# Substitutions in an antibody Fv against a heavy metal transport/detoxification protein

The target was a heavy metal transport/detoxification protein from Micrococcales: MATVTALSVSGMHCNHCASSVTRELKAVDGVEEVIVELHANETSSVRVISDDPLPEDALRAAIDEAGYDVTGVEVLEDAVAAEYAQQAPARQAPHTLPIVRS

The starting Fv, with its heavy (HC) and light (LC) chains each numbered sequentially: VH: EVQLQQSGPELEKPGASVKISCMASGYTFTRDYMNWVKQSNGKSLEWIGNIFWRSGSTRYNQKFKDKATLTVDKSSSTAYMQLKSLTSEDSAVYYCARMNYGRKLYELGSYWGQGTSVTVSS VL: DIVMTQSPATLSVTPGDRVSLSCRASQSISKYVHWYQQKSHESPRLLIKYNSPVGIPSRFSGSGSGSDFTLSINSVEPEDVGVYYCQNALSSPYTFGSGTKLEIK

Backbone model:
């Protein structure tokens, strides 16, 4: 089974921000993949892929260490999580940055 | 040796504020949370919230968001919790604690302060 | 909020008994449960993290996943008297059960 934890993150403005967040999240035991969808000057989406749900504060600590703010957390499991992870489209929106995969 | 040393007992009147301190020693605390717990009647344990030492970022149990304020002073290795607008319902023992549910899932360590008794008299 | 329900509230035993303390979460918390022991006039002490003992006597063990968890003591000793709490360690608020008081008959 796959779990996707969708974190809403504010304060990320560039690819360097995305790389820092990805690095810190990859250091958390159990994280398999990190997908960052940057939205400069808005709330960005960070999706963490793992086999099982991971402790909330483990994921928050990674974002706190990178220097950004978690404003929302949503956890999806099994078939719903797998489908959601595959839908990670970069939308054609003003100033939408590329999706960064881990 | 890890030690969490809390400030002494408080006796206050309704409506007052109190600030409890928790001094940490014997471990590297900068990439970790300090947690606060209320124990009522020697039984009920309630998680109040936590604070990340490095950033000062806080997370509160919704029940306590208008009651408690968490801060840290890294230079003195001291975490603080302020309780405002005290009522008799705030009479309890308050603990600071490292609960070991940060980034390293396999790290084993939980350390609790000795507790601070707060009594609110009418 | 995840409600942690512990049973029984009180467990009276004879030294040497094998006992099991129950904790049920109102929704799945995977394996992320903590167990604490609190002796009279002391702070809580972590016994079990995610079913793994934390430098404690081998007679203590934890089991379970999802929503049903058990703390087992395979041969109770007089020094085990105290209150045992489970805690949701998956997501905030990190709620505790109401405790099981272990007594010697």
């Amino acid at each position: 089974m796959a779990t996707v934890t969708a974190l809403s993150v504010s304060g990320m403005h560039c690819n360097h921000c995305a790389s820092s967040v990805t690095r810190e999240l990859k250091a958390v035991d159990g994280v398999e993949e990190v997908i960052v969808e940057l939205h400069a000057n808005e709330t960005s989406s960070v999706r963490v892929i793992s086999d099982d749900p991971l402790p909330e504060d483990a994921l928050r600590a990674a974002i706190d260490e990178a220097g950004y703010d978690v404003t929302g957390v949503e956890v999806l499991e099994d078939a719903v999580a797998a489908e959601y992870a595959q839908q990670a489209p970069a939308r054609q929106a003003p100033h939408t940055l590329p999706i960064v995969r881990s | 040796e890890v030690q969490l040393q809390q400030s002494g007992p408080e006796l206050e009147k309704p409506g007052a504020s109190v600030k409890i301190s928790c001094m940490a020693s014997g471990y590297t605390f900068t990439r970790d949370y300090m947690n606060w717990v209320k124990q009522s009647n020697g039984k009920s344990l309630e998680w109040i919230g936590n604070i990340f030492w490095r950033s000062g970022s806080t997370r509160y149990n919704q029940k306590f968001k208008d009651k408690a304020t968490l801060t840290v002073d890294k230079s003195s290795s001291t975490a603080y919790m302020q309780l405002k607008s005290l009522t008799s319902e705030d009479s309890a023992v308050y603990y600071c604690a490292r609960m070991n549910y940060g980034r390293k899932l396999y790290e084993l360590g939980s350390y609790w302060g000795q507790g601070t008794s707060v009594t609110v008299s009418s | 909020d995840i409600v942690m329900t512990q049973s029984p509230a009180t467990l009276s035993v004879t030294p040497g008994d094998r006992v099991s303390l129950s904790c049920r979460a109102s929704q799945s918390i995977s394996k992320y449960v903590h167990w604490y022991q609190q002796k009279s006039h002391e702070s809580p002490r972590l016994l079990i993290k995610y079913n793994s003992p934390v430098g404690i006597p081998s007679r203590f063990s934890g089991s379970g996943s999802g929503s049903d968890f058990t703390l087992s003591i395979n041969s109770v000793e007089p020094e085990d008297v105290g209150v045992y709490y489970c805690q949701n360690a998956l997501s905030s608020p990190y709620t505790f059960g109401s405790g099981t008081k272990l007594e010697i008959k």

Every structure and binding outcome here was computed rather than measured.

## Trial 1: HC Y33F and HC N50S

The HC Y33F/N50S variant was predicted to gain affinity over the start and became the incumbent. HC Tyr33 had hydrogen-bonded to target Asp64 and the Ala61 backbone, and HC Asn50 to target Asp57. The phenylalanine kept only the packing against Asp57, and the serine made no lasting contact. HC Arg54, however, gained a salt bridge to target Asp64 and a hydrogen bond to the Gly67 backbone. Removing the hydroxyl may have freed Asp64 for a charged partner, though neither substitution was tested alone.

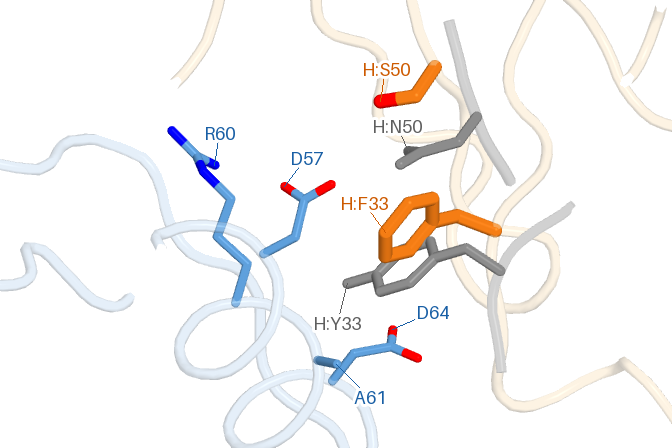
HC Y33F and N50S near target Asp57, Arg60, Ala61 and Asp64, with old side chains gray, new ones orange and target residues blue. Only one of the repeated predictions is pictured each time, with dashes for its possible hydrogen bonds; the text goes by what most predictions agree on, which may be fewer bonds.

## Trial 2: HC Y101W and LC Y32S

Against the incumbent, HC Y101W with LC Y32S lost on predicted binding. HC Trp101 rested on target Asp57, as the tyrosine had. LC Tyr32 had covered target Leu54 and Pro55, whereas serine only grazed the proline, and LC Ser92 lost a hydrogen bond to target Glu56. Aromatic rings sit well against proline, so I suspected the missing ring.

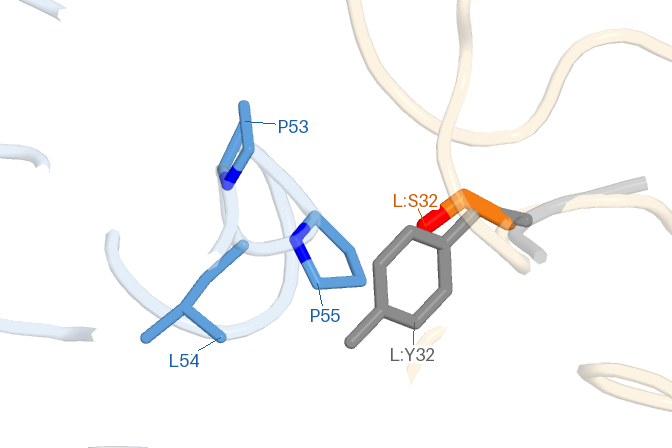
LC Y32S beside target Pro53, Leu54 and Pro55.

## Trial 3: LC L90Q and LC S91M

With LC L90Q and S91M, predicted affinity diminished versus the incumbent. LC Gln90 kept the main-chain hydrogen bond with target Glu56, but traded leucine's packing on target Pro53 and Leu54 for a bond to the Pro53 backbone. LC Met91 found no steady partner, and LC Ser92 lost both its hydrogen bonds to Glu56. One new polar contact probably could not repay those losses.

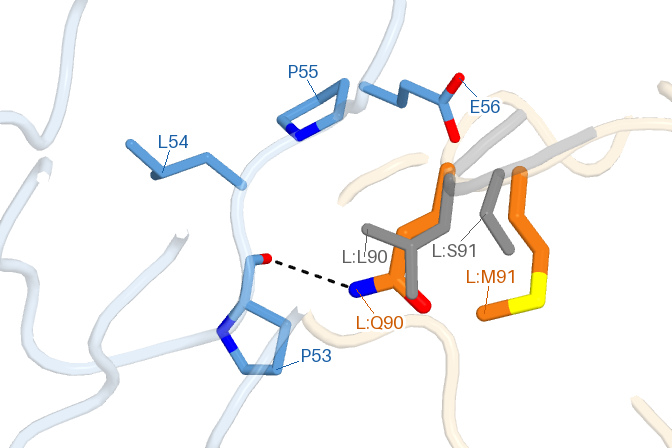
LC L90Q and S91M alongside target Pro53 through Glu56.

## Trial 4: HC R54D and LC Y50E

The variant carrying HC R54D and LC Y50E was expected to lose a great deal of affinity. HC Arg54 had formed salt bridges with target Asp64 and Asp69 and hydrogen bonds to the nearby backbone. Aspartate gave up all of these and sat close to the like charge of target Glu65. LC Glu50 lost the tyrosine's packing on target Pro55. Carboxylates seemed a poor match for so acidic a surface.

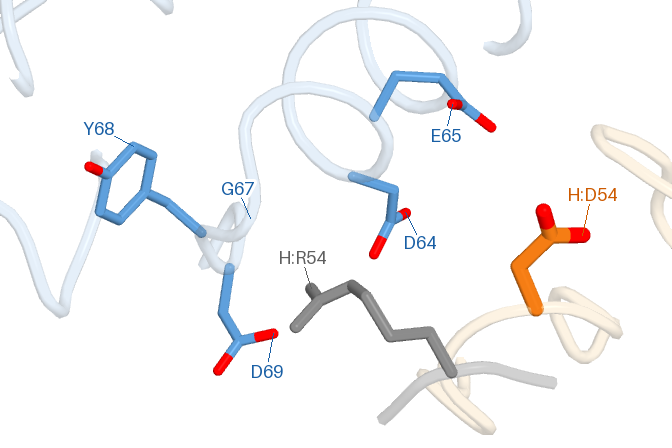
HC R54D with target Asp64, Glu65, Gly67, Tyr68 and Asp69.

## Trial 5: HC R31I and LC Y32F

HC R31I with LC Y32F roughly tied on modelled binding, so the incumbent stayed. HC Ile31 only brushed target Asp64 and Glu65, giving up the arginine's salt bridge and hydrogen bond to Glu65. LC Phe32 left target Leu54 but still covered Pro55, suggesting that the ring mattered more than its hydroxyl. The contacts did not explain why losing the salt bridge was tolerated.

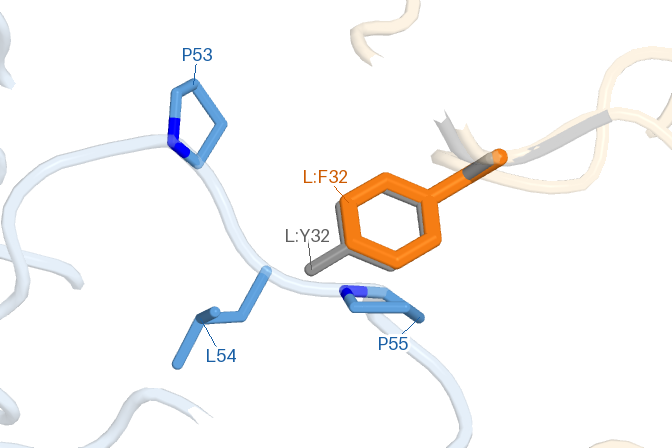
LC Y32F next to target Pro53, Leu54 and Pro55.

## Trial 6: HC R31H and LC Y94F

With HC R31H and LC Y94F, computed affinity was about retained, and the incumbent stood. HC His31 leaned on target Glu65 without the salt bridge, and LC Phe94 on target Asp57 without the hydrogen bond. Neither polar contact looked essential in this background, perhaps because water could satisfy those carboxylates instead.

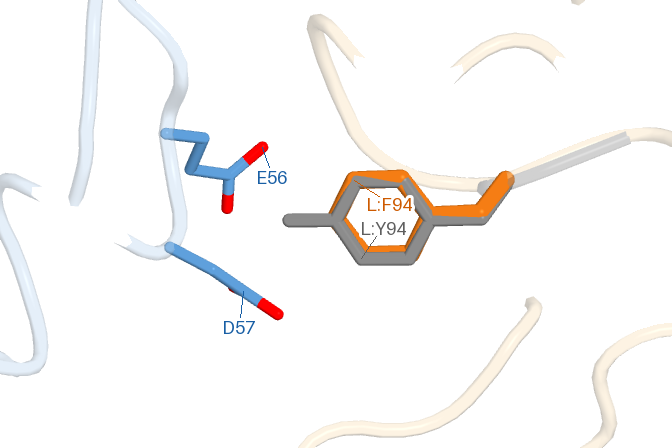
LC Y94F near target Glu56 and Asp57, with the old binder laid onto the new pose.

## Trial 7: HC F52R and LC S91K

The variant with HC F52R and LC S91K was predicted to lose affinity heavily. HC Phe52 had lain against target Arg60, Ala61 and Asp64; arginine left Arg60 and formed a salt bridge with Asp64. Neighboring HC Arg54 gained a bridge to target Glu65 but lost its hold on Gly67 and the Asp64 backbone. LC Lys91 packed against target Glu56, which serine had scarcely reached. My reading was that a second arginine disturbed one already well placed.

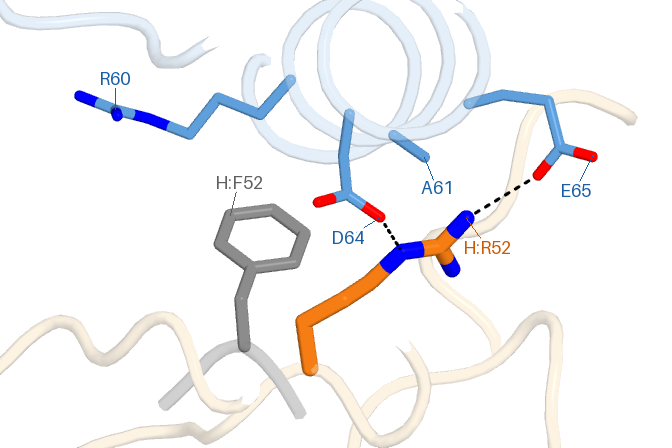
HC F52R facing target Arg60, Ala61, Asp64 and Glu65.

## Trial 8: HC F52L and HC G109S

Against the incumbent, HC F52L with G109S won on predicted binding, and both were carried forward. Of the ring's three partners, HC Leu52 kept only target Asp64, while HC position 109 had no stable contact before or after. The gains lay elsewhere: HC Thr30 hydrogen-bonded to target Glu65, and HC Arg31 added a salt bridge to target Glu24 and packing on Ala61. Either substitution might have helped the first HC loop settle.

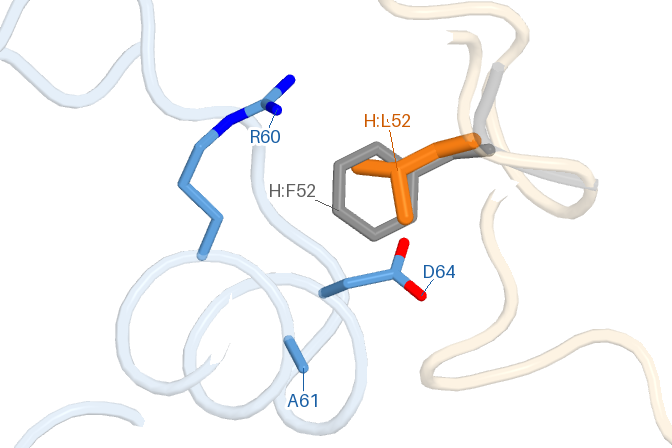
HC F52L opposite target Arg60, Ala61 and Asp64.

## Trial 9: HC L52I and HC S110I

With HC L52I and S110I, modelled affinity improved, giving a new incumbent. HC Ile52 merely skimmed target Asp64, and HC position 110 remained without a steady contact. Meanwhile HC Arg59 regained a salt bridge to target Asp57 lost in the previous trial, and HC Lys104 bonded to the target Ala27 backbone, although HC Arg103 approached the like charge of target Arg23. The benefit appeared indirect, possibly through loop positioning.

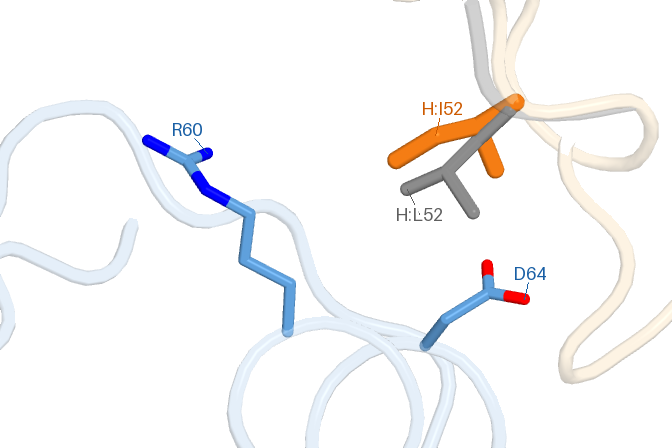
HC L52I near target Arg60 and Asp64.

## Trial 10: LC Y32F and LC Y50W

The LC Y32F/Y50W variant was expected to keep roughly the incumbent's affinity and was not adopted. Both new rings lay against target Pro55, as the tyrosines had, while HC Leu105 slipped off target Val28. The proline apparently accepted several kinds of aromatic face.

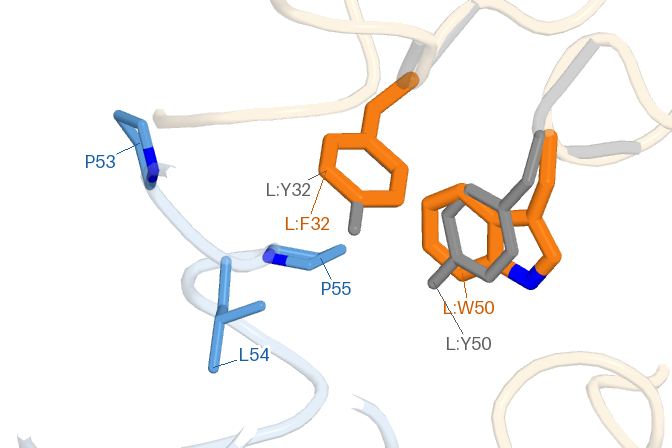
LC Y32F and Y50W beside target Pro53, Leu54 and Pro55.

## Trial 11: HC T30R and HC K104Y

HC T30R with K104Y came out about level on computed binding, leaving the incumbent in place. HC Arg30 replaced threonine's hydrogen bond and packing at target Glu65 with a salt bridge. HC Tyr104 lost lysine's bond to the target Ala27 backbone and its packing on Asp29, and the HC Leu105 backbone also released Asp29. Gain and loss may have cancelled.

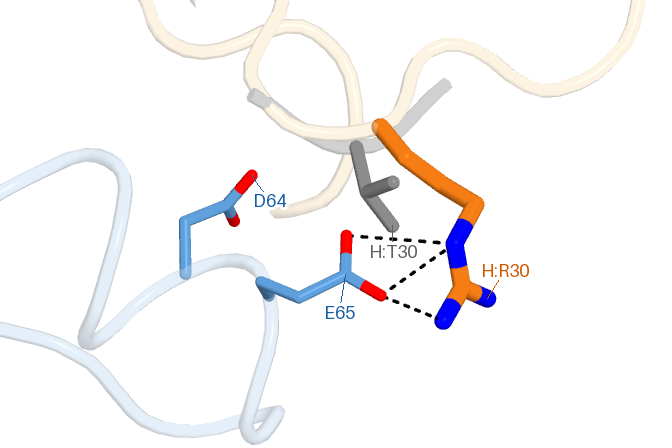
HC T30R with target Asp64 and Glu65.

## Trial 12: HC F33Y and HC E107W

With HC F33Y and E107W, predicted affinity fell below the incumbent's. HC Tyr33 hydrogen-bonded to the backbones of target Asp57 and Ala61, but lost phenylalanine's packing on Asp57 and Arg60. HC position 107 had no lasting contact either way, yet nearby HC Arg103 and Lys104 lost contacts with target Ala27, and Lys104 with Asp29. The hydroxyl, a disturbed third HC loop, or both could have been responsible.

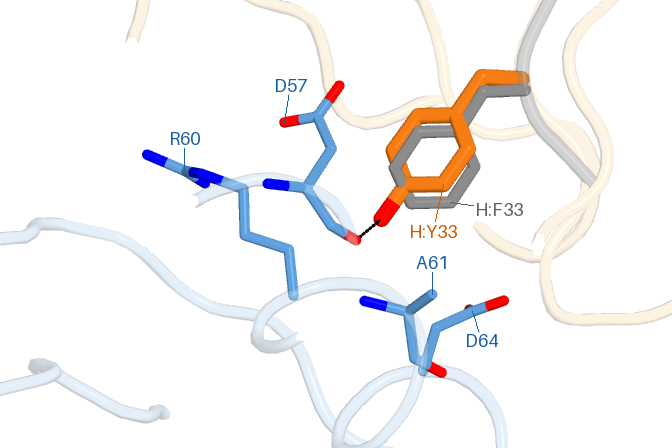
HC F33Y among target Asp57, Arg60, Ala61 and Asp64.

## Trial 13: HC F29Y and HC T30L

The HC F29Y/T30L variant was predicted to keep about the same affinity, and the incumbent remained. HC Phe29 had only grazed target Asp64, and tyrosine made no steady contact. HC Leu30 gave up threonine's hydrogen bond to target Glu65 and hardly reached the surface, suggesting that this bond contributed little.

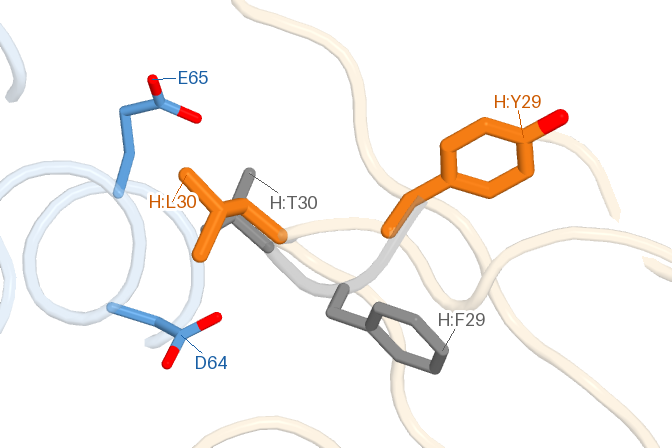
HC T30L and F29Y near target Asp64 and Glu65.

## Trial 14: HC R31Y and HC R59K

Against the incumbent, HC R31Y with R59K lost on modelled binding by a wide margin. HC Tyr31 kept the packing but replaced salt bridges to target Glu24 and Glu65 with a hydrogen bond to Glu24. HC Thr30 lost its bond to Glu65, and HC Arg54 let go of target Tyr68 and Asp69, while HC Ile52 and Ser55 gained contacts with target Asp64.

HC Lys59 reproduced the arginine's contacts, including salt bridges to target Glu56 and Asp57, though that did not clear it. Since isoleucine and histidine had been tolerated at HC position 31 in an earlier background, tyrosine's bulk or the since-formed Glu24 bridge may have made the difference.

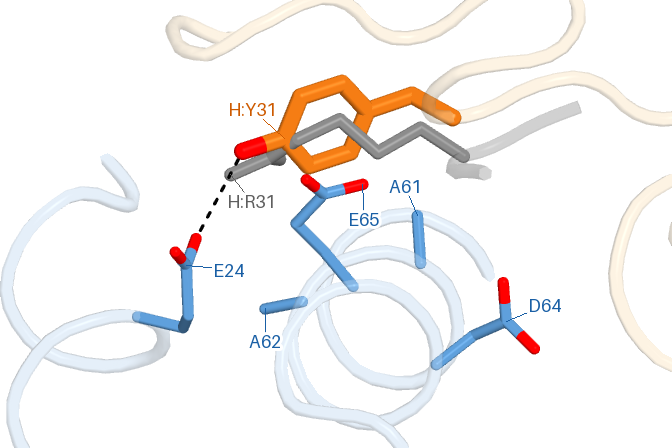
HC R31Y with target Glu24, Ala61, Ala62, Asp64 and Glu65.

## Trial 15: HC F33A and HC Y101R

With HC F33A and Y101R, computed affinity dropped far below the incumbent's. Together the two rings had covered target Asp57, Ala58, Arg60 and Ala61. HC Ala33 no longer engaged the target, while HC Arg101 bridged to Asp57 and packed only on Ala58. Hydrogen bonds from HC Arg31 to target Asp64 and HC Lys104 to target Ala27 also disappeared. A salt bridge apparently could not replace broad packing on this helix.

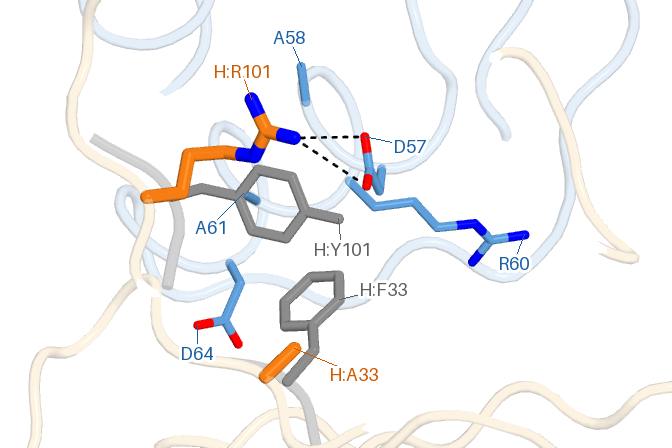
HC Y101R and F33A against target Asp57, Ala58, Arg60, Ala61 and Asp64.

## The final design and what the target wants

The best design came from trial 9 and was predicted to bind far better than the start, with a confidently modelled interface. It carried HC Y33F, N50S, F52I, G109S and S110I, with the LC unchanged.

Its sequence: VH: EVQLQQSGPELEKPGASVKISCMASGYTFTRDFMNWVKQSNGKSLEWIGSIIWRSGSTRYNQKFKDKATLTVDKSSSTAYMQLKSLTSEDSAVYYCARMNYGRKLYELSIYWGQGTSVTVSS VL: DIVMTQSPATLSVTPGDRVSLSCRASQSISKYVHWYQQKSHESPRLLIKYNSPVGIPSRFSGSGSGSDFTLSINSVEPEDVGVYYCQNALSSPYTFGSGTKLEIK

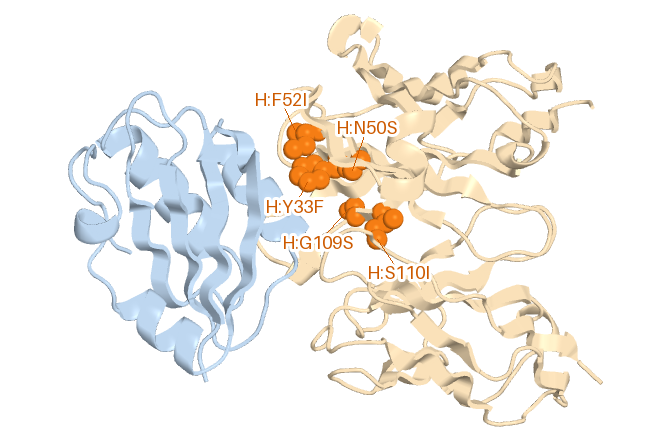
The final complex, with the target pale blue, the binder pale orange and side chains that differ from the start as orange spheres.

The predictions favored nonpolar packing flanked by well-placed positive charges, although paired substitutions left individual roles inferred. HC Phe33 and Tyr101 covered the target helix from Asp57 to Ala61. Aromatics at LC 32 and 50 covered target Pro55, while LC Leu90 packed on target Pro53 and Leu54 and LC Ser92 held Glu56. Arginines met the target's acids: HC Arg54 at Asp64 and Asp69, HC Arg31 at Glu24 and Glu65, and HC Arg59 at Glu56 and Asp57. The best designs had an aliphatic residue at HC 52, whereas HC 29 and 30 and the hydroxyls at LC 32 and 94 appeared negotiable.

The predictions disfavored acids at HC 54 and LC 50, small residues in place of the packing rings, a polar residue at LC 90, an arginine at HC 52, and the pairs that put tyrosine at HC 31 or 33. Above all, they gave no reward for a new salt bridge that came at the expense of existing packing or backbone hydrogen bonds.